How can an antibody grip a surface that mixes greasy side chains with charged ones? The site on this XRE family transcriptional regulator from Enterobacterales is mostly helical, with leucines, methionines and aromatic rings lying near several arginines and a short loop. A binder has to cover the nonpolar parts while leaving the polar groups with partners or access to water.

Target sequence: MTGWHLRLWRRSMLWSRERAAAELGVSLRTYKSYENAEEIKRAVALATVTLSLTGMMPAFRSQQLSAERLLQLLGEMTESVSKEV

Starting antibody Fv: VH: QVQLQQSGPRLVRPSQTLSLTCAISGDSVSAKGRLWSWIRQSPSRGLEWLGRTRTFFYPFNDYAVSVKSRITVNPDTSRNQFTLQLNSVTPEDTALYYCARAGYFDPDGSNNAFAYWGQGTLVTVSS VL: QSALTQPASVSGSPGQSITISCTGTSSDIGKYNYVNWYQQHPDKAPKVLLYEVSKRPSGVSSRFSGSKSGNTASLTISGLQAEDQADYHCSSEADNGTTVFGGGTKLTVL

Structure prediction before any mutation:
């Protein structure tokens, strides 16, 4: 996951950089360095999946997504950050 | 230049489905980090945000509590557009309907202000 | 039934300053700095005046300023001009992932 992809993720959450830093438990300066990096730490990439799921939970409850749609979404989210050497 | 062009019926019968289309030029509906919204306006309620679709990984939707049981917003990549479906309409759904996209004003900020608007479609729900 | 409360109307004379309030809750305006202000002339779509409480897009006059205290945001228009006669709307993100608008304020320039 690149810093550019992290920036796009944050925008899709409608978060300022200050809020993204707070949600990740880092300083604003540290968060800005993540968005400018070629590759981000794996722990940060994995945290985006958890933060995305937490933010989507109200919509999941209200829209009653099919099990197939939910599995497809979860699969794509986890694959976007998967794979260690 | 991002432009949003709306189309759809101006008169819908009660209990039917209201369907509107927002065609996009100068941008892609599937571009990552975009939020595509529907907003309506009436004299009695003012502006009312209805819902949006997100374009990160897989399309993901947020809907206003007042309409969440009746609304669907769908992107259509092949036609570069997104649609509003509002089921089981009543005369209280009569409004001027807009599609909108958030602007990108500040790299540090949330960038959630609606900078791009369609021309509006006045929809009347009446027998 | 707007989620944010605005006065229905305000008025002022040319050259004066006016302030339009927008009151929400600790779950929206009180929680985040996501307040936006829009100007809307008759038969036109809204136009962004301010974003993130107080920031101006390029091309918006510095006569428009914004602030927030607690659950209340304010739009101030200084040096009031006839062209400022319009409807003004506030919005915010809420902590449930939705966007909420105020009921709108009609500004009359006397």
């Amino acid at each position: 996951m690149t810093g550019w992809h992290l920036r796009l993720w944050r925008r899709s959450m409608l978060w300022s950089r200050e809020r993204a830093a707070a949600e990740l438990g880092v300083s604003l300066r540290t968060y800005k360095s993540y968005e400018n990096a070629e590759e981000i730490k794996r722990a940060v990439a994995l945290a985006t999946v958890t933060l995305s799921l937490t933010g989507m939970m109200p919509a999941f409850r209200s829209q009653q997504l099919s099990a197939e749609r939910l599995l497809q979404l979860l699969g794509e989210m986890t694959e976007s950050v998967s794979k260690e050497v | 230049q991002v432009q949003l062009q709306q189309s759809g019926p101006r008169l819908v019968r009660p209990s039917q489905t209201l369907s509107l289309t927002c065609a996009i030029s100068g941008d892609s509906v599937s571009a990552k980090g975009r939020l595509w919204s529907w907003i309506r306006q009436s004299p009695s309620r003012g502006l009312e945000w209805l819902g949006r679709t997100r374009t990160f990984f897989y399309p993901f939707n947020d809907y206003a509590v007042s309409v969440k049981s009746r609304i669907t917003v769908n992107p259509d990549t092949s036609r570069n557009q997104f649609t509003l479906q509002l089921n089981s309409v009543t005369p209280e759904d009569t409004a001027l309907y807009y599609c909108a996209r958030a602007g990108y004003f500040d790299p540090d900020g949330s960038n959630n202000a609606f900078a791009y608007w369609g021309q509006g479609t006045l929809v009347t729900v009446s027998s | 039934q707007s989620a944010l409360t605005q006065p229905a109307s305000v008025s002022g004379s040319p050259g004066q300053s006016i302030t339009i309030s927008c009151t929400g809750t600790s779950s929206d305006i009180g929680k985040y700095n996501y307040v936006n202000w829009y100007q809307q002339h008759p038969d036109k779509a809204p136009k962004v005046l301010l974003y993130e409480v107080s920031k101006r897009p390029s091309g918006v006059s510095s006569r428009f300023s914004g602030s927030k205290s607690g659950n209340t945001a304010s739009l101030t228009i200084s040096g009031l001009q006839a062209e400022d006669q319009a409807d003004y709307h506030c919005s915010s993100e809420a902590d449930n992932g939705t966007t909420v608008f105020g009921g709108g304020t009609k500004l009359t320039v006397l």

Residues are numbered sequentially along each chain, without an antibody numbering scheme. Every structure and every effect on binding here is computed rather than measured. Each round tests a mutation against the parent sequence, meaning the best design so far.

## Round 1: heavy-chain Y58F

Should Y58F, in CDR-H2, be considered a downgrade from the parent sequence?

Prediction: Yes, a downgrade. Heavy-chain Tyr58 rests against target Glu76, and with phenylalanine the complex cannot be placed reliably. Only the hydroxyl is removed, which suggests that the ring's polar tip matters.

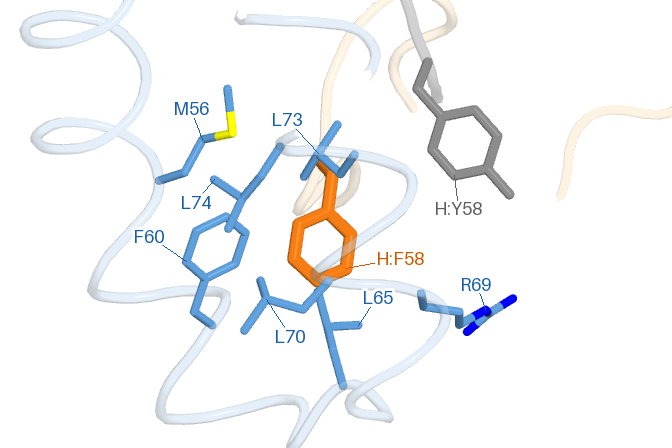
Heavy-chain Y58F overlaid on the parent pose near target Met56, Phe60 and Leu73, with the old side chain gray, the new one orange and target residues blue. The close-ups each come from a single predicted structure, whose polar contacts are dashed; the description keeps to bonds found in a majority of the models.

## Round 2: heavy-chain R54T

Does R54T, in CDR-H2, improve binding to the target?

Prediction: No, a regression. Heavy-chain Arg54 hydrogen-bonds to the backbone of target Ser12, whereas the variant has no dependable pose. Threonine can donate a hydrogen bond too, but is probably too short to reach.

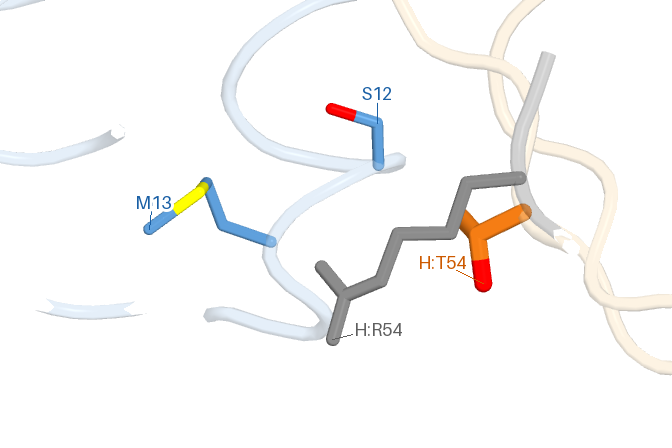
Heavy-chain R54T overlaid on the parent pose, beside target Ser12 and Met13.

## Round 3: light-chain G97F

How would binding shift if CDR-L3 took on G97F?

Prediction: It would probably strengthen. Light-chain Gly97 makes no lasting contact, while phenylalanine lies against target Met13, Leu14 and Gly55, plausibly burying nonpolar surface that glycine cannot cover. Elsewhere, heavy-chain Phe56 gains contact with target Arg11, and light-chain Tyr32 loses its hydrogen bond to target Arg19. G97F joins the parent sequence.

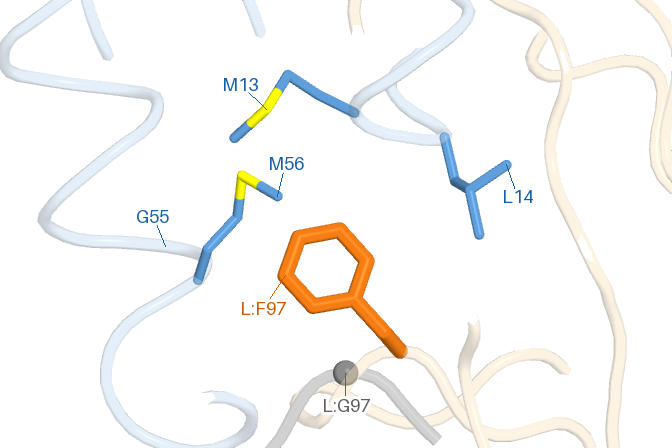
Light-chain G97F with target Met13, Leu14, Gly55 and Met56.

## Round 4: heavy-chain R54N

Is R54N a step down from the parent sequence?

Prediction: Yes, a large one. With asparagine replacing the arginine that bonds to the backbone of target Ser12, no convincing complex emerges. The amide is polar but, like threonine, lacks arginine's length and charge, either of which may matter.

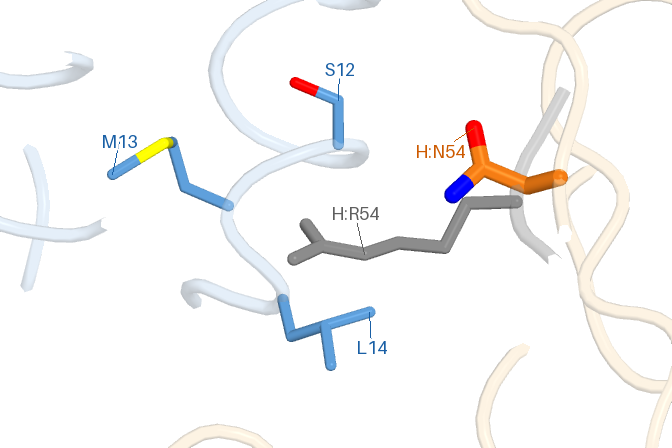
Heavy-chain R54N overlaid on the parent pose, beside target Ser12, Met13 and Leu14.

## Round 5: heavy-chain S110M

Does S110M, in CDR-H3, represent an improvement in binding?

Prediction: No, a severe regression. Heavy-chain Ser110 only grazes target Leu14, Trp15 and Ser16, and methionine leaves the binding geometry uncertain. Light contact need not mean spare room: the longer side chain may crowd this target loop.

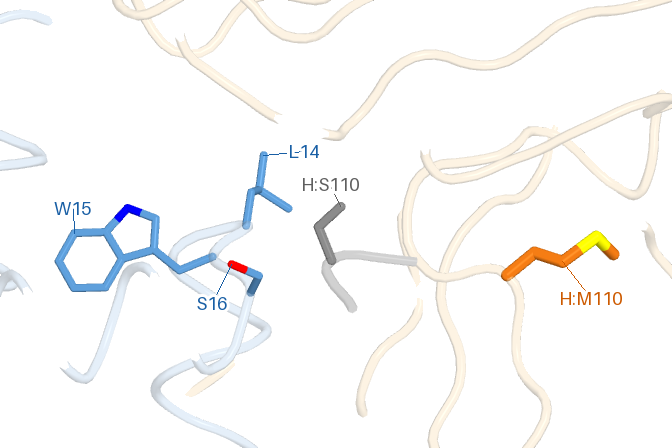
Heavy-chain S110M overlaid on the parent pose, near target Leu14, Trp15 and Ser16.

## Round 6: light-chain Y32F

What would happen to binding with Y32F in CDR-L1?

Prediction: It would likely weaken greatly. Either ring sits against target Arg19, although heavy-chain Phe57 loses contact with target His5 in the variant. The tyrosine's hydrogen bond to target Arg19 is already absent in the parent sequence, so the contacts do not readily explain so large a drop.

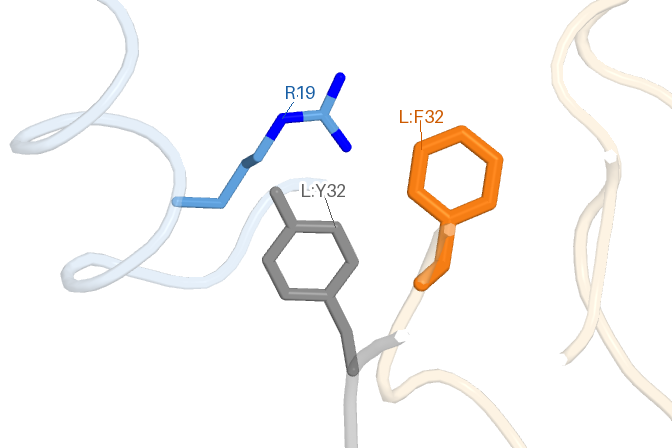
Light-chain Y32F beside target Arg19.

## Round 7: heavy-chain K32F

Should K32F, in CDR-H1, count as a downgrade?

Prediction: Yes, a major downgrade. Heavy-chain Lys32 leans on target Leu8, but the phenylalanine variant finds no trustworthy pose. Lysine offers a flexible hydrocarbon stem with a water-loving tip, and a rigid ring may fit poorly in its place, even beside a leucine.

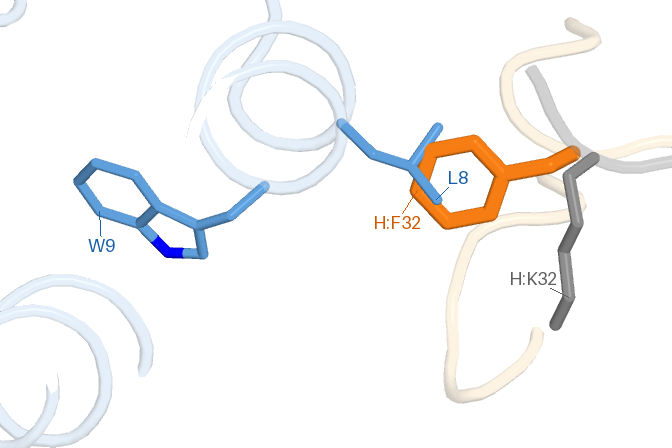
Heavy-chain K32F overlaid on the parent pose, near target Leu8 and Trp9.

## Round 8: heavy-chain F57V

Does F57V, in CDR-H2, improve binding?

Prediction: No; binding is neither better nor worse. Heavy-chain Phe57 touches target Met1, His5, Leu8 and Ser80, of which valine keeps only Leu8. Light-chain Tyr34 also loses a hydrogen bond to target Arg19. These contacts apparently add little on balance, and the parent sequence stays as it is.

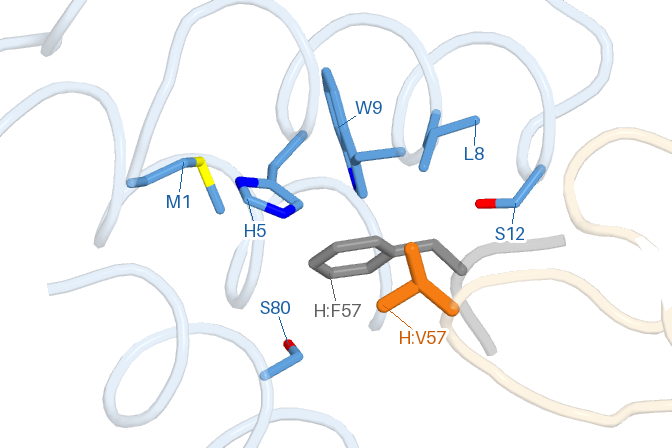
Heavy-chain F57V among target Met1, His5, Leu8 and Ser80.

## Round 9: heavy-chain F56W

How would binding shift if CDR-H2 took on F56W?

Prediction: It would likely weaken sharply. Heavy-chain Phe56 nestles against Leu8, Arg11 and Ser12 on a target helix, while tryptophan yields no reliable arrangement. Its double ring may be too bulky for that space.

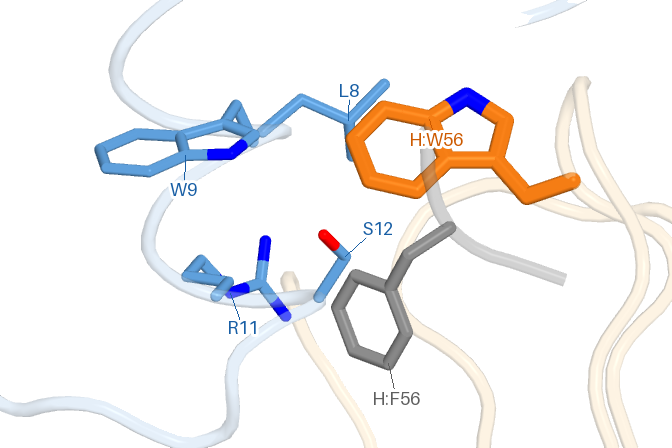
Heavy-chain F56W overlaid on the parent pose, with target Leu8, Trp9, Arg11 and Ser12.

## Round 10: heavy-chain P107E

Is P107E, in CDR-H3, a downgrade from the parent sequence?

Prediction: No, essentially a lateral move. Glutamate keeps proline's backbone hydrogen bond to target Arg10, lies against target Arg17 and forms salt bridges with target Arg7 and Arg17. Heavy-chain Lys32, however, loses contact with target Leu8. That loss, added loop flexibility or the cost of stripping water from charges may cancel the gain. The mutation is not kept.

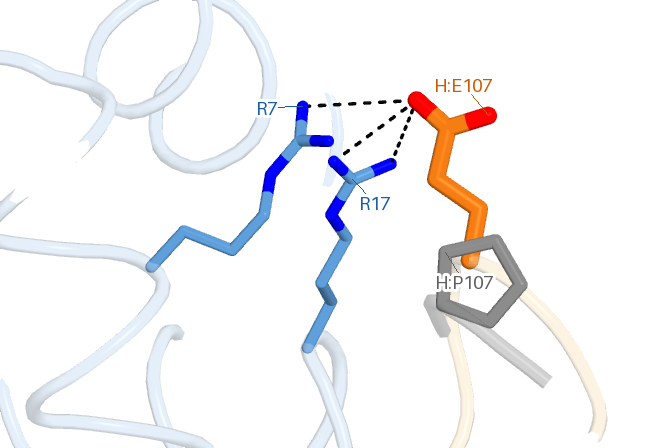
Heavy-chain P107E with target Arg7 and Arg17.

## Round 11: heavy-chain S110L

Does the S110L variant bind the target better?

Prediction: No, far worse. Serine's light touch on target Leu14, Trp15 and Ser16 gives way to an uncertain pose. Since leucine and methionine fare alike, this CDR-H3 position seems to need something small, polar or both.

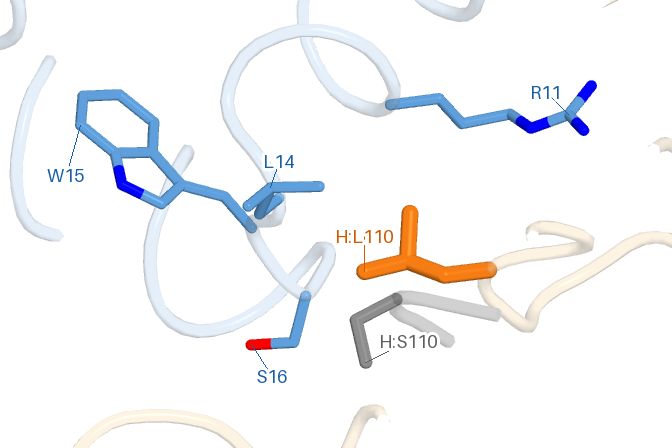
Heavy-chain S110L near target Arg11, Leu14, Trp15 and Ser16.

## Round 12: heavy-chain P59S

How would binding respond to P59S in CDR-H2?

Prediction: It would probably strengthen greatly. Heavy-chain Pro59 just brushes target Leu73 and Glu76, whereas Ser59 makes a backbone hydrogen bond to target Arg69. Heavy-chain Phe56 trades target Arg11 and Ser12 for Met1, His5 and Trp9, and light-chain Tyr34 loses a hydrogen bond to the backbone of target Leu14. Releasing proline's ring constraint may let the loop settle more favorably. P59S is carried forward.

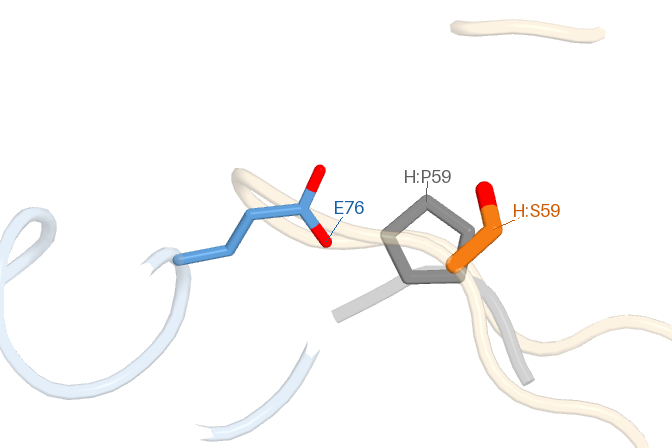
Heavy-chain P59S beside target Glu76.

## Round 13: heavy-chain R54K

Should R54K be regarded as a downgrade?

Prediction: Yes, a steep one. Heavy-chain Arg54 now touches target Leu14 as well as bonding to the backbone of target Ser12, and the lysine variant cannot be docked with confidence. Positive charge alone seems insufficient. Together with threonine and asparagine, this points to a need for arginine's reach and flat guanidinium group.

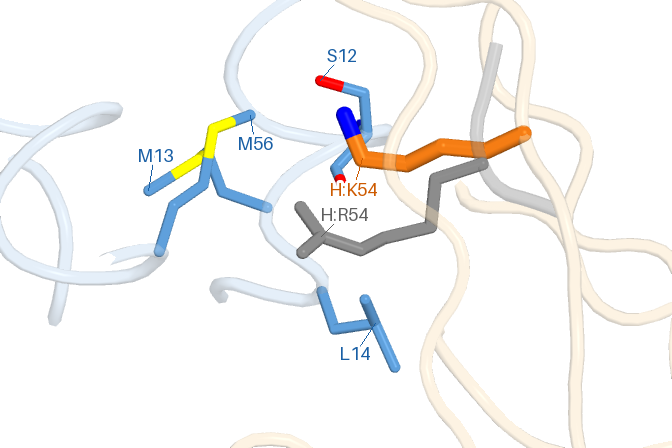
Heavy-chain R54K overlaid on the parent pose, near target Ser12, Met13, Leu14 and Met56.

## Round 14: heavy-chain R52I

Does R52I, in CDR-H2, represent an improvement in binding?

Prediction: No, a large regression. Heavy-chain Arg52 lies against target Leu14, and isoleucine gives no well-defined complex. Although isoleucine suits a leucine neighbor chemically, its short, branched shape may not reproduce arginine's fit.

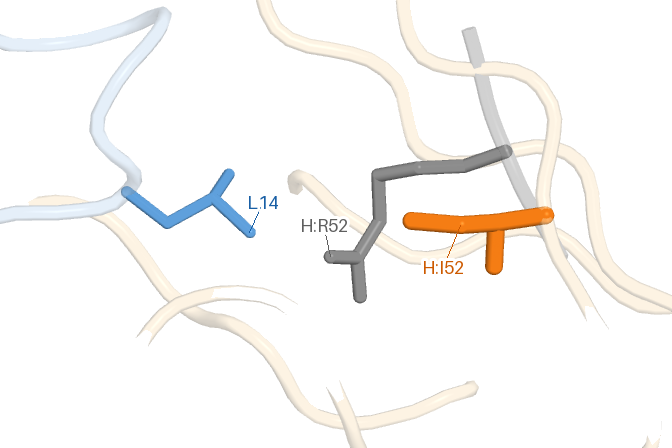
Heavy-chain R52I beside target Leu14.

## Round 15: heavy-chain P107H

How would binding shift if CDR-H3 took on P107H?

Prediction: It would likely weaken a great deal. The backbone of heavy-chain Pro107 hydrogen-bonds to target Arg10 and Arg17; histidine holds no stable contact, and the pose moves. Heavy-chain Lys32 leaves target Leu8, and heavy-chain Phe56 leaves target Met1 and His5. New contacts from heavy-chain Phe57, Phe60 and Tyr104 to target Trp9, Gln63 and Arg11, respectively, apparently fail to compensate. Since glutamate is tolerated in an earlier parent sequence, the trouble may be a bulky ring with no negative charge to offer the arginines.

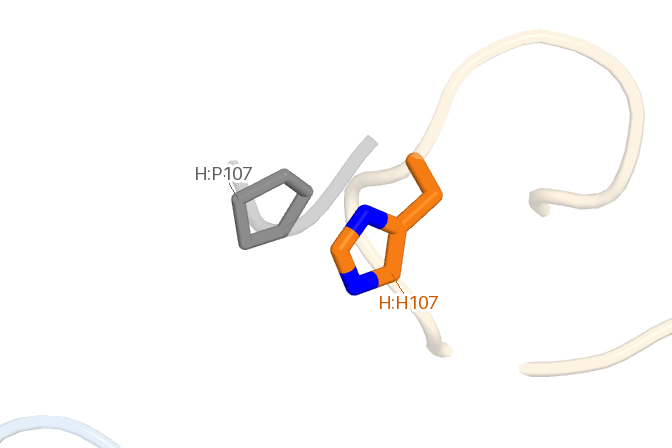
Heavy-chain P107H, with the parent binder overlaid on the variant's pose.

## Round 16: heavy-chain L35V

Should L35V, in CDR-H1, be considered a downgrade?

Prediction: No, an upgrade. Leucine and valine both touch target Leu14, and heavy-chain Asn61 loses its backbone hydrogen bond to target Gln63. The contacts do not explain the gain, though a smaller side chain might ease crowding. L35V is kept.

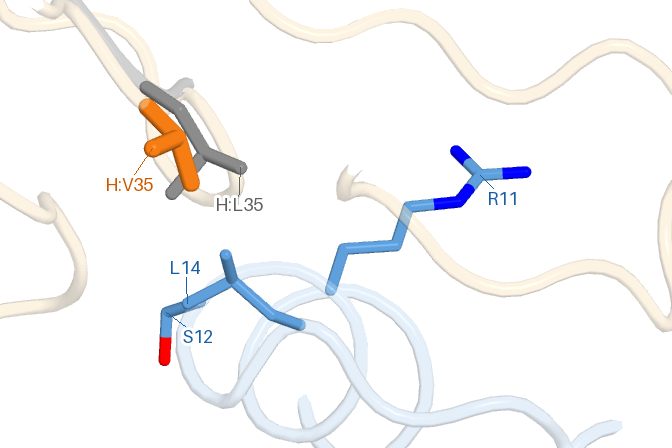
Heavy-chain L35V with target Arg11, Ser12 and Leu14.

## What does this target want from a binder?

The best design overall carries light-chain G97F and heavy-chain L35V+P59S. It is predicted to bind far better than the start, with a confidently modelled interface.

Final sequence: VH: QVQLQQSGPRLVRPSQTLSLTCAISGDSVSAKGRVWSWIRQSPSRGLEWLGRTRTFFYSFNDYAVSVKSRITVNPDTSRNQFTLQLNSVTPEDTALYYCARAGYFDPDGSNNAFAYWGQGTLVTVSS VL: QSALTQPASVSGSPGQSITISCTGTSSDIGKYNYVNWYQQHPDKAPKVLLYEVSKRPSGVSSRFSGSKSGNTASLTISGLQAEDQADYHCSSEADNFTTVFGGGTKLTVL

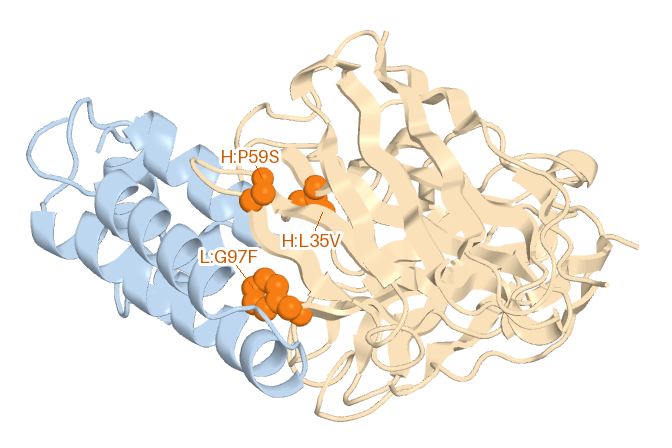
The whole final complex, with the target pale blue, the binder pale orange and side chains that differ from the start as orange spheres.

The predictions favor surrounding target Leu14 with a phenylalanine at light-chain 97, a compact valine at heavy-chain 35, and arginines at heavy-chain 52 and 54, the latter also bonding to the backbone of target Ser12.

Along the helices, they favor heavy-chain Lys32 and Phe56 against target Leu8, and serine over proline at heavy-chain 59. Heavy-chain Tyr58 does better with its hydroxyl, and in the final model it hydrogen-bonds to target Ser52. Heavy-chain Phe60, never varied, covers a nonpolar patch that includes target Met56 and Leu73, while heavy-chain 57 tolerates valine.

On the charged side, CDR-H3 offers backbone hydrogen bonds to target Arg10 and Arg17, and heavy-chain Asp108, also unvaried, forms salt bridges with target Arg17 and Lys32. Tyrosine is preferred to phenylalanine at light-chain 32, beside target Arg19. Extra salt bridges from heavy-chain 107 bring no predicted gain.

The predictions argue against large nonpolar side chains at heavy-chain 110, tryptophan at heavy-chain 56 and histidine at heavy-chain 107, and against assuming that lysine can stand in for arginine or phenylalanine for tyrosine.